Editing an antibody Fv against a bacterial HicB family antitoxin

Target, a type II toxin-antitoxin system HicB family antitoxin: METLLQVDIEELENGEYLVTSHDLADLIAQGRTVAEALEIAADLARKLYESYKDRELPVPPIFTQSKPLKKASIPVNIP

Starting heavy and light variable domains: VH: EVQLQESGPGLVKPSETLSLTCTVSGDSSNSPQWNWIRQPPGRALEWMGYITLNGWPLYSLSLRSRITISRDTSKNQYSLRLSSVTAADTAMYYCALKKIKKNMKYYWGQGTTVTVSS VL: DIVLTQSPSSLSASVGDRVTITCRASESFGSYFTNMLHWFQQKPGKAPKLLIYLLSNLASGVPSRFSGSGSGTDFTLTISSLQPEDFATYYCQQFFGLPQTFGQGTKLEIK

Backbone model:
């Protein structure tokens, strides 16, 4: 099942990117590019879902609720 | 800038409920985790749990049967209740706030000692 | 729970020394999440202070003599030239697994 997380992306002083989410307080991911940070964030979100389930913790609402689709920007690496 | 101050009774009898309040002042926007962390005398820090801006709590597994964290948004406060305390719950208790804007910052209160004793 | 084991538990060193403190996790963070670790400094009678976040980022106001690195299960905090104000206890904290946990601490004493 697919769910949509709203994320915030900030550039750090070292030029890397930090991804966080108001929907998921434990989602904190850093990458060298926006694309890498978003990839790590998606993997972390899946890991967090499994962790909540495996530890019998209440699952945050974002994993069971629909979010409206929005316009999006796709990070592209150009060699 | 954010400032935090713990308040509550410093002495609690065994089997009773420990109750603390953290008062938050300053800009607490972009603070997804409102934590309680404790430190027994001479021992390591122990994360107890947090509550989110949306009121969603997460607790350490060892404490989850006894702990409640809640927010009072009208007073910009959040609280800790820990039921059925024993001497093992004697510690310095900290409230702490993770703020994420451009950098990660971690704001801590000064801490308040709670002793569990008859 | 993920257990973080710090070594040494205590350490004495002289001003100017290079100091390395290690933090070992009971399970690997893998290659993607290797930066899910913070370092904190705590002086006696004071609340902890964030020193390094996400493995290697210096917190605001932290001098450049502090650095963090590591991967997998093994993480290090390095002080390149120890100063008198660096006397403290240092804690690593992981947030790779739920729940987040702290190491047992490393007490640094200045000779």
């Amino acid at each position: 099942m697919e769910t949509l997380l709203q994320v915030d992306i900030e550039e750090l002083e070292n030029g890397e990117y930090l991804v966080t989410s108001h929907d998921l307080a434990d989602l904190i991911a850093q990458g060298r590019t926006v694309a890498e940070a978003l990839e790590i964030a998606a993997d972390l979100a899946r890991k967090l879902y499994e962790s909540y389930k495996d530890r019998e913790l209440p699952v945050p609402p974002i994993f069971t609720q629909s979010k409206p689709l929005k316009k999006a920007s796709i990070p592209v690496n150009i060699p | 800038e954010v400032q935090l101050q713990e308040s509550g009774p410093g002495l609690v009898k065994p089997s009773e409920t420990l109750s603390l309040t953290c008062t938050v002042s300053g800009d607490s926007s972009n603070s997804p985790q409102w934590n309680w962390i404790r430190q027994p005398p001479g021992r390591a820090l122990e994360w107890m749990g947090y509550i989110t801006l949306n009121g969603w709590p997460l607790y350490s597994l060892s404490l989850r049967s006894r702990i409640t964290i809640s927010r009072d948004t009208s007073k910009n406060q959040y609280s800790l209740r820990l039921s059925s305390v024993t001497a093992a719950d004697t510690a310095m208790y900290y409230c702490a706030l993770k703020k994420i804007k451009k950098n990660m910052k971690y704001y801590w209160g000064q801490g308040t000692t709670v002793t569990v004793s008859s | 729970d993920i257990v973080l084991t710090q070594s040494p538990s205590s350490l004495s060193a002289s001003v100017g020394d290079r100091v390395t403190i290690t933090c070992r996790a009971s399970e690997s963070f893998g290659s993607y999440f290797t930066n899910m670790l913070h370092w904190f400094q705590q002086k006696p009678g004071k609340a902890p202070k964030l020193l390094i976040y996400l493995l290697s980022n210096l917190a605001s106001g932290v001098p450049s003599r502090f650095s963090g690195s590591g991967s997998g299960t093994d993480f290090t905090l390095t002080i390149s030239s120890l100063q008198p104000e660096d006397f403290a206890t240092y804690y690593c904290q992981q947030f790779f697994g739920l729940p987040q946990t702290f190491g047992q601490g490393t007490k640094l004493e200045i000779k």

The site on the target includes a strand surface (Glu10, Leu18, Thr20, Ile28, Gln30), a loop bearing Ala25 and Asp26, a helical stretch from Glu39 to Arg55, and a proline-rich segment ending at Pro61. Every structure and binding effect described here is computed, and none is measured.

Binder residues are labelled heavy or light and numbered sequentially along each chain. Each candidate is compared with the reference, the best design so far, which at first is the starting Fv.

Candidate 1. The edit is light Met36 to Val, in CDR-L1, where the methionine rests against target Leu44. Predicted binding is weaker. Valine only grazes target Ile28, and light Phe96 loses its backbone hydrogen bond to target Lys47. The short, branched side chain probably cannot span the gap to the helix.

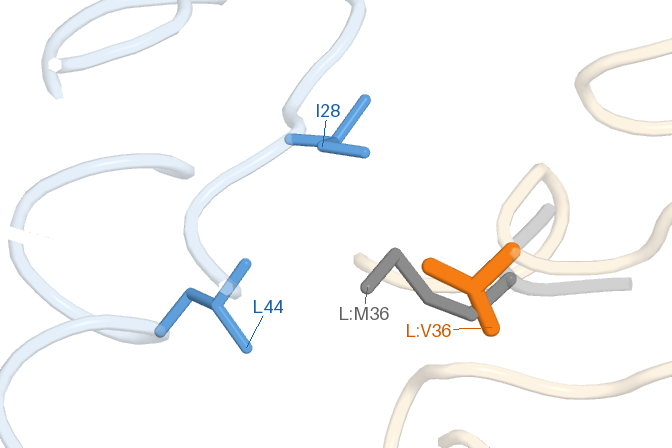
Light Met36 to Val near target Ile28 and Leu44, with the old side chain gray, the new one orange and target residues blue. These views use one predicted model apiece and draw its polar contacts as dashes; some don't hold up in repeat predictions, and the text doesn't count them.

Candidate 2. Heavy Ser31, a CDR-H1 residue with no steady target contact, changes to Ala. The edit is predicted to be harmless. Alanine also stays clear of the target, so the hydroxyl appears dispensable. With no gain, the reference stands.

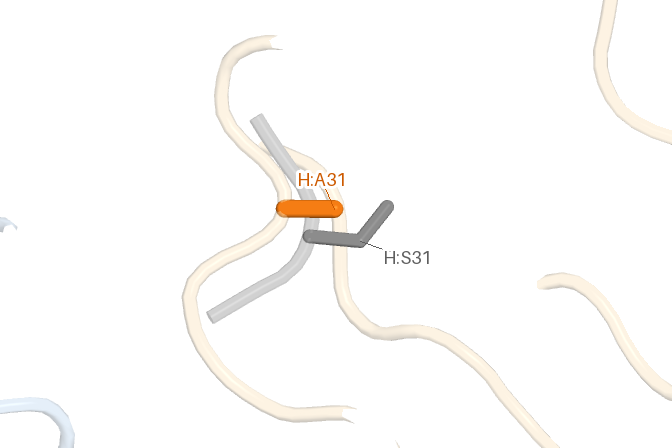
Heavy Ser31 to Ala, with no target residue close enough to draw.

Candidate 3. Light Tyr53 to Phe alters a framework residue that just brushes target Leu12. Predicted binding is about the same. Phenylalanine settles against Leu12, a reasonable nonpolar pairing that seems to add too little to matter.

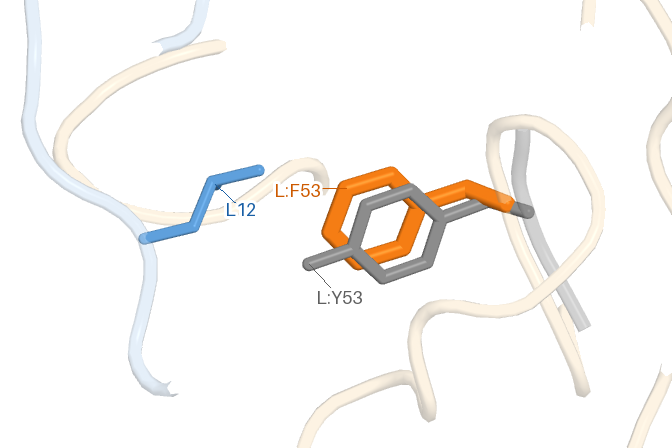
Light Tyr53 to Phe beside target Leu12.

Candidate 4. Heavy Trp56 in CDR-H2 lies along target Pro58, Val59, Pro60 and Pro61, and the edit turns it into Lys. The modelled interface deteriorates. Lysine finds no steady contact. Proline rings stack well against a broad aromatic face, which a flexible, charged side chain is unlikely to replace.

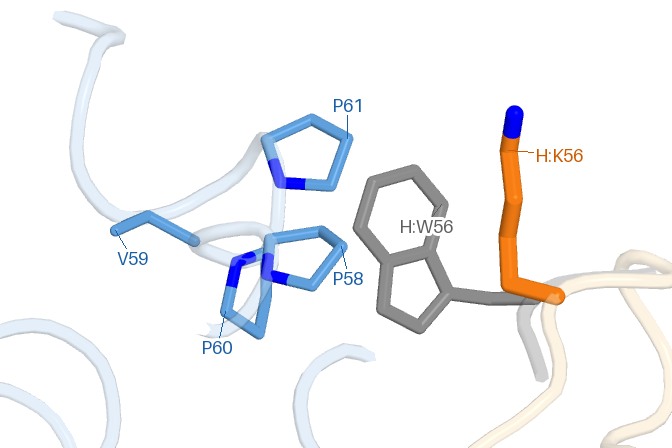
Heavy Trp56 to Lys beside target Pro58, Val59, Pro60 and Pro61.

Candidate 5. Light Met36, the partner of target Leu44, now changes to Phe. This is computed to be unfavorable. The ring keeps Leu44 and adds target Ile28 and Ala29, but the bond from light Phe96 to target Lys47 again disappears. Since both a smaller and a bulkier side chain fare worse, the space probably suits methionine's slim, flexible shape.

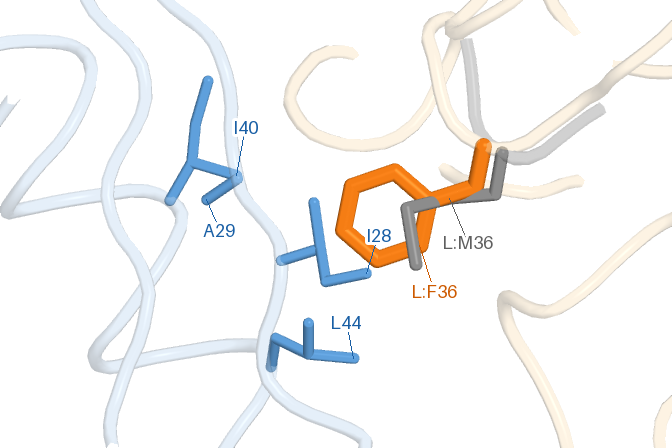
Light Met36 to Phe among target Ile28, Ala29, Ile40 and Leu44.

Candidate 6. The edit is heavy Tyr50 to Phe, in CDR-H2. The tyrosine sits against target Ala25 and Asp26 and hydrogen bonds to Asp26. Predicted binding is far weaker. Phenylalanine still touches both residues but cannot make the bond. Only a hydroxyl has been removed, which suggests that the covered aspartate depends on it as a polar partner.

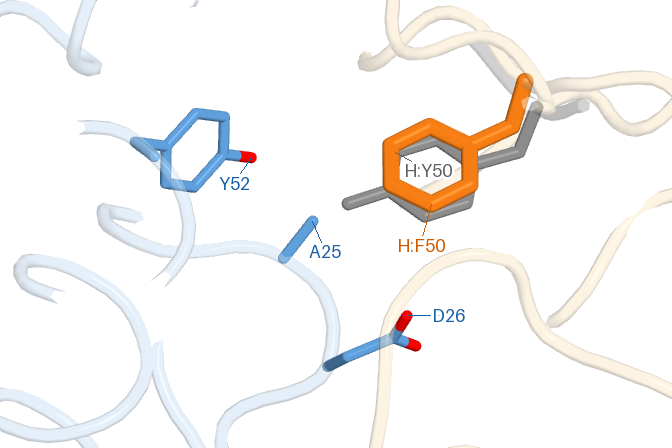
Heavy Tyr50 to Phe near target Ala25, Asp26 and Tyr52.

Candidate 7. Heavy Tyr50 to Trp replaces the same partner of target Ala25 and Asp26. It is predicted to be harmful, though less so than Phe. Tryptophan touches Asp26 without bonding to it, and light Phe33 and Phe96 lose interactions with target Lys47. The indole has a donor, but apparently in the wrong place to stand in for the hydroxyl.

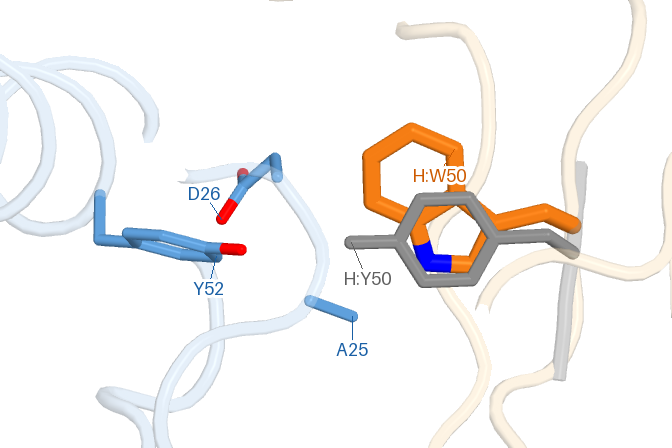
Heavy Tyr50 to Trp near target Ala25, Asp26 and Tyr52.

Candidate 8. Light Asn57 in CDR-L2, which hydrogen bonds to target Asn14 and Gln30, becomes Tyr. The modelled interface deteriorates. Tyrosine touches and bonds to target Glu16 and Gln30 but gives up Asn14. A compact amide may fit this polar edge better, although the contacts alone do not explain the decline.

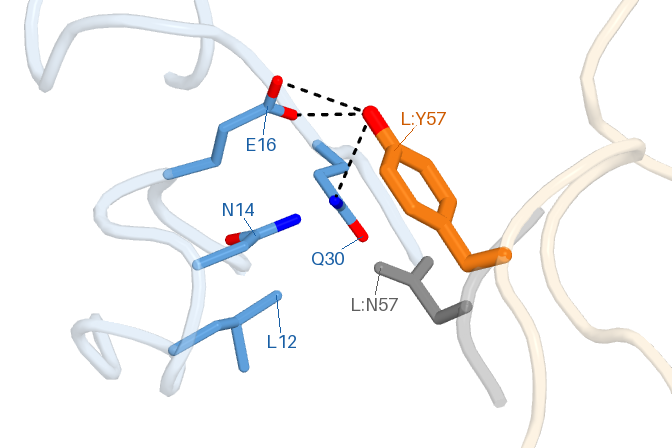
Light Asn57 to Tyr near target Asn14, Glu16 and Gln30.

Candidate 9. Heavy Ile100 to Thr changes a CDR-H3 residue that leans on target Thr20. The edit is computed to be neutral. Threonine keeps that contact, and the backbone of heavy Asn103 gains a hydrogen bond to target Glu10. Either beta-branched side chain seems to serve, and the reference keeps isoleucine.

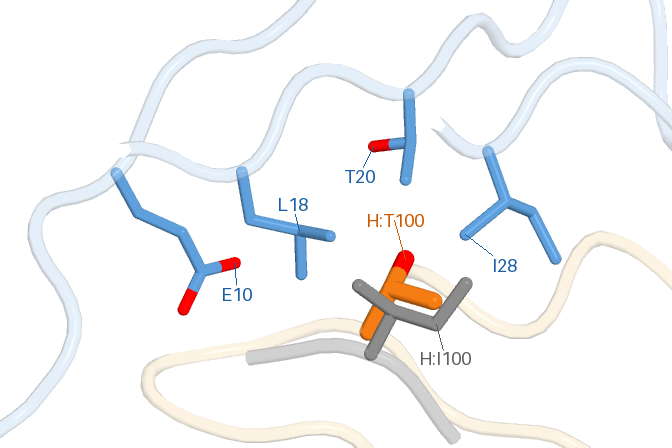
Heavy Ile100 to Thr near target Glu10, Leu18, Thr20 and Ile28.

Candidate 10. Light Leu98 in CDR-L3 changes to Phe. The leucine nestles against target Leu48, Ser51 and Tyr52, while its backbone bonds to Arg55. Predicted binding holds level. The ring lies instead against target Arg55 and Leu57, and the backbone bond survives, so the new contacts may offset the old. Light Phe96 loses its bond to target Lys47 here too, suggesting that this loss alone does not explain the earlier declines.

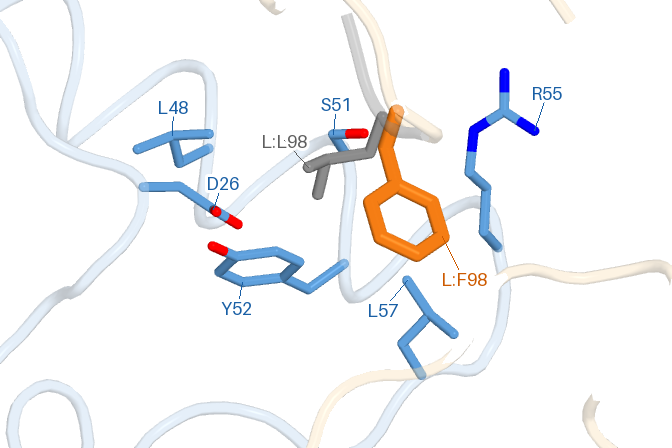
Light Leu98 to Phe near target Leu48, Ser51, Tyr52, Arg55 and Leu57.

Candidate 11. The edit is heavy Pro32 to Leu, in CDR-H1, where the proline touches target Ala25. Predicted binding is stronger, and this candidate becomes the reference. Leucine reaches target Thr20 instead. Elsewhere, heavy Asn54 bonds to the backbone of target His22, heavy Asn103 bonds to target Glu13, and light Leu98 picks up target Leu57. The gain may come from the longer nonpolar side chain, from a loop freed of proline's constraint, or from both.

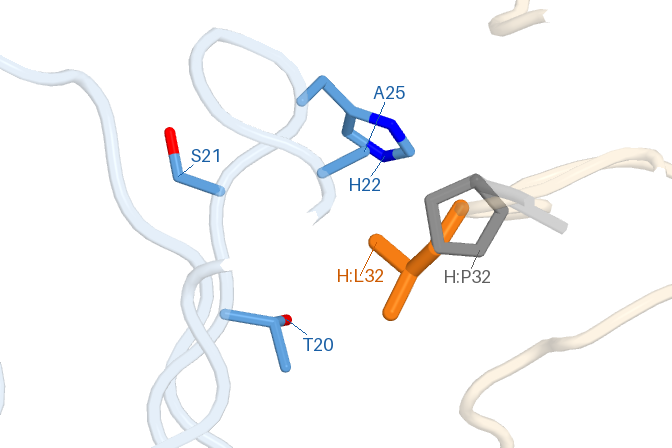
Heavy Pro32 to Leu near target Thr20, Ser21, His22 and Ala25.

Candidate 12. Heavy Leu53, a CDR-H2 residue in only glancing contact with target His22, becomes Ser. This is predicted to be harmless. Serine has no steady contact, so the leucine probably contributes little. The reference is unchanged.

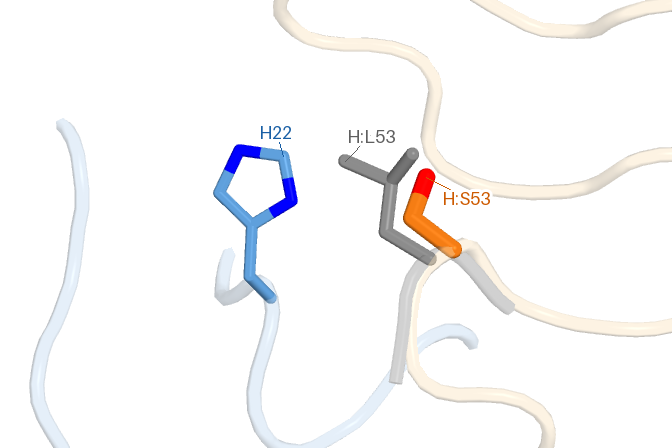
Heavy Leu53 to Ser near target His22.

Candidate 13. Heavy Asn103 to Gly removes a CDR-H3 side chain that touches and hydrogen bonds to target Glu13. The modelled interface improves, and this becomes the reference, with heavy Leu32 carried forward. The glycine backbone bonds to target Glu10, while heavy Ile100 loses contact with Glu10 and heavy Asn54 loses its bond to target His22. Glycine may let the loop turn toward Glu10 with less strain. A similar bond appears without benefit in candidate 9, so the bond itself is probably not the whole reason.

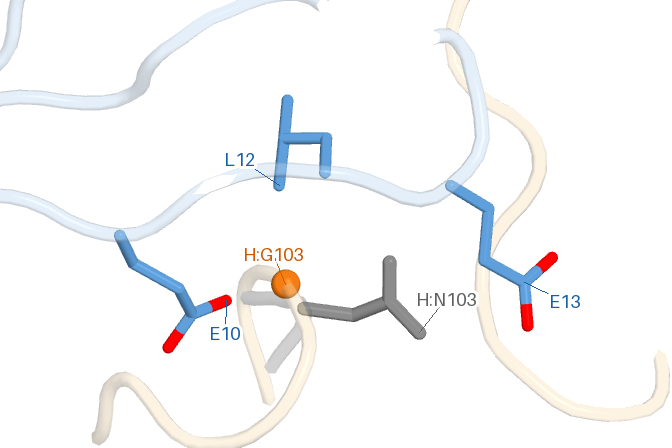
Heavy Asn103 to Gly near target Glu10, Leu12 and Glu13.

Candidate 14. Heavy Lys98 in CDR-H3 changes to Leu. The lysine touches target Ile28 in the starting design but has no steady contact in the current reference. Predicted binding is essentially unchanged. Leucine only skims Ile28, likely too lightly to profit from its nonpolar character.

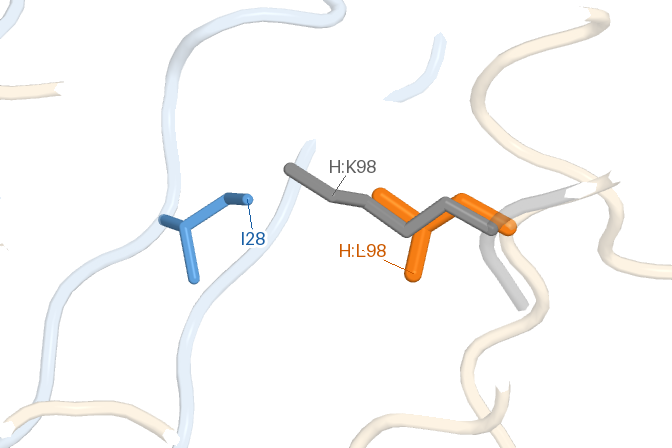
Heavy Lys98 to Leu near target Ile28.

Candidate 15. Light Leu98 to Val shortens a residue that now meets target Leu48, Ser51, Tyr52 and Leu57 and bonds to Arg55 through its backbone. The edit is computed to be neutral. Valine loses only Leu48, and heavy Leu58 gains contact with target Tyr52. Leu, Phe and Val all keep the backbone bond, which may be why size matters little here.

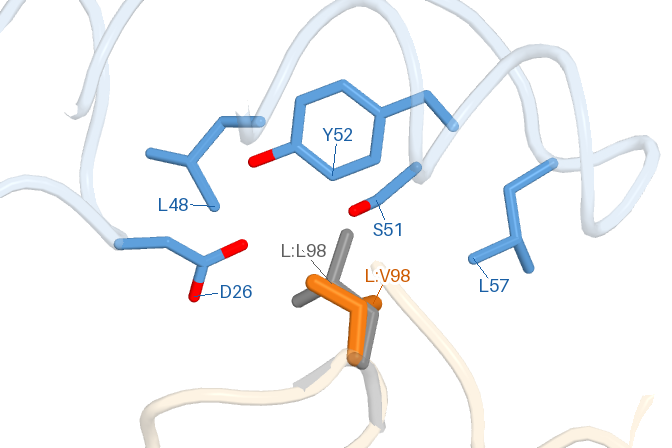
Light Leu98 to Val near target Leu48, Ser51, Tyr52 and Leu57.

Candidate 16. Heavy Lys102 in CDR-H3, whose backbone hydrogen bonds to target Glu10, becomes Tyr. Predicted binding is no stronger or weaker. Tyrosine makes the same bond, so the position appears to work through its main chain and not its charge.

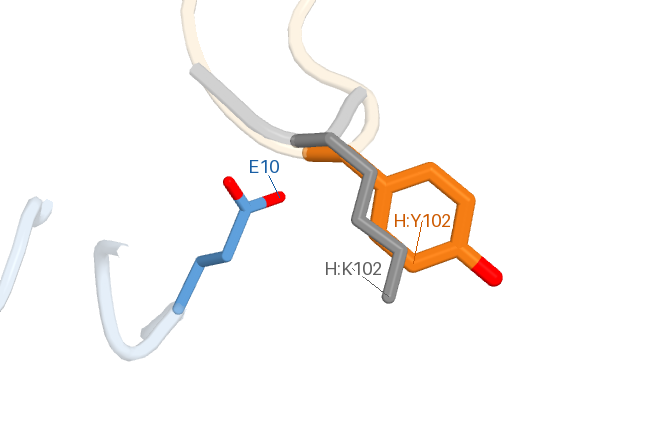
Heavy Lys102 to Tyr beside target Glu10.

The best design is candidate 13, which carries heavy Pro32 to Leu and heavy Asn103 to Gly. Its predicted binding is far stronger than that of the starting Fv, and its interface is modelled with moderate confidence.

Final sequences: VH: EVQLQESGPGLVKPSETLSLTCTVSGDSSNSLQWNWIRQPPGRALEWMGYITLNGWPLYSLSLRSRITISRDTSKNQYSLRLSSVTAADTAMYYCALKKIKKGMKYYWGQGTTVTVSS VL: DIVLTQSPSSLSASVGDRVTITCRASESFGSYFTNMLHWFQQKPGKAPKLLIYLLSNLASGVPSRFSGSGSGTDFTLTISSLQPEDFATYYCQQFFGLPQTFGQGTKLEIK

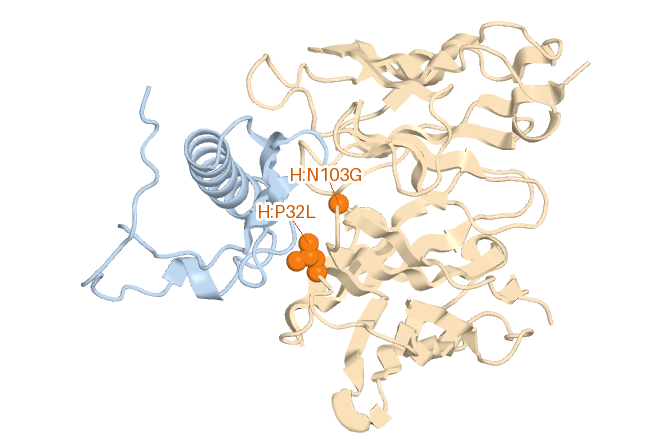
The whole final complex, with the target pale blue, the binder pale orange and the edited side chains as orange spheres.

For this target, the predictions favor a tyrosine at heavy 50 to hydrogen bond with target Asp26, a broad aromatic face at heavy 56 against target Pro58 to Pro61, a flexible methionine at light 36 against target Leu44, and a compact amide at light 57 near target Gln30. They also favor leucine at heavy 32, against target Thr20 and His22, and glycine at heavy 103, where the CDR-H3 backbone meets target Glu10. Light Tyr32 and Phe33 cover the target helix and light Asp1 forms a salt bridge with target Arg55, but no edit tests their importance.

Light 98 accepts nonpolar side chains of several sizes, and heavy 31, 53, 98, 100 and 102 and light 53 each tolerate the edit tried. The predictions argue most strongly against removing the hydroxyl that serves target Asp26. They also disfavor lysine against the proline-rich segment, a shorter side chain at light 36, and larger rings at light 36, light 57 or heavy 50, even where those rings reach new target residues.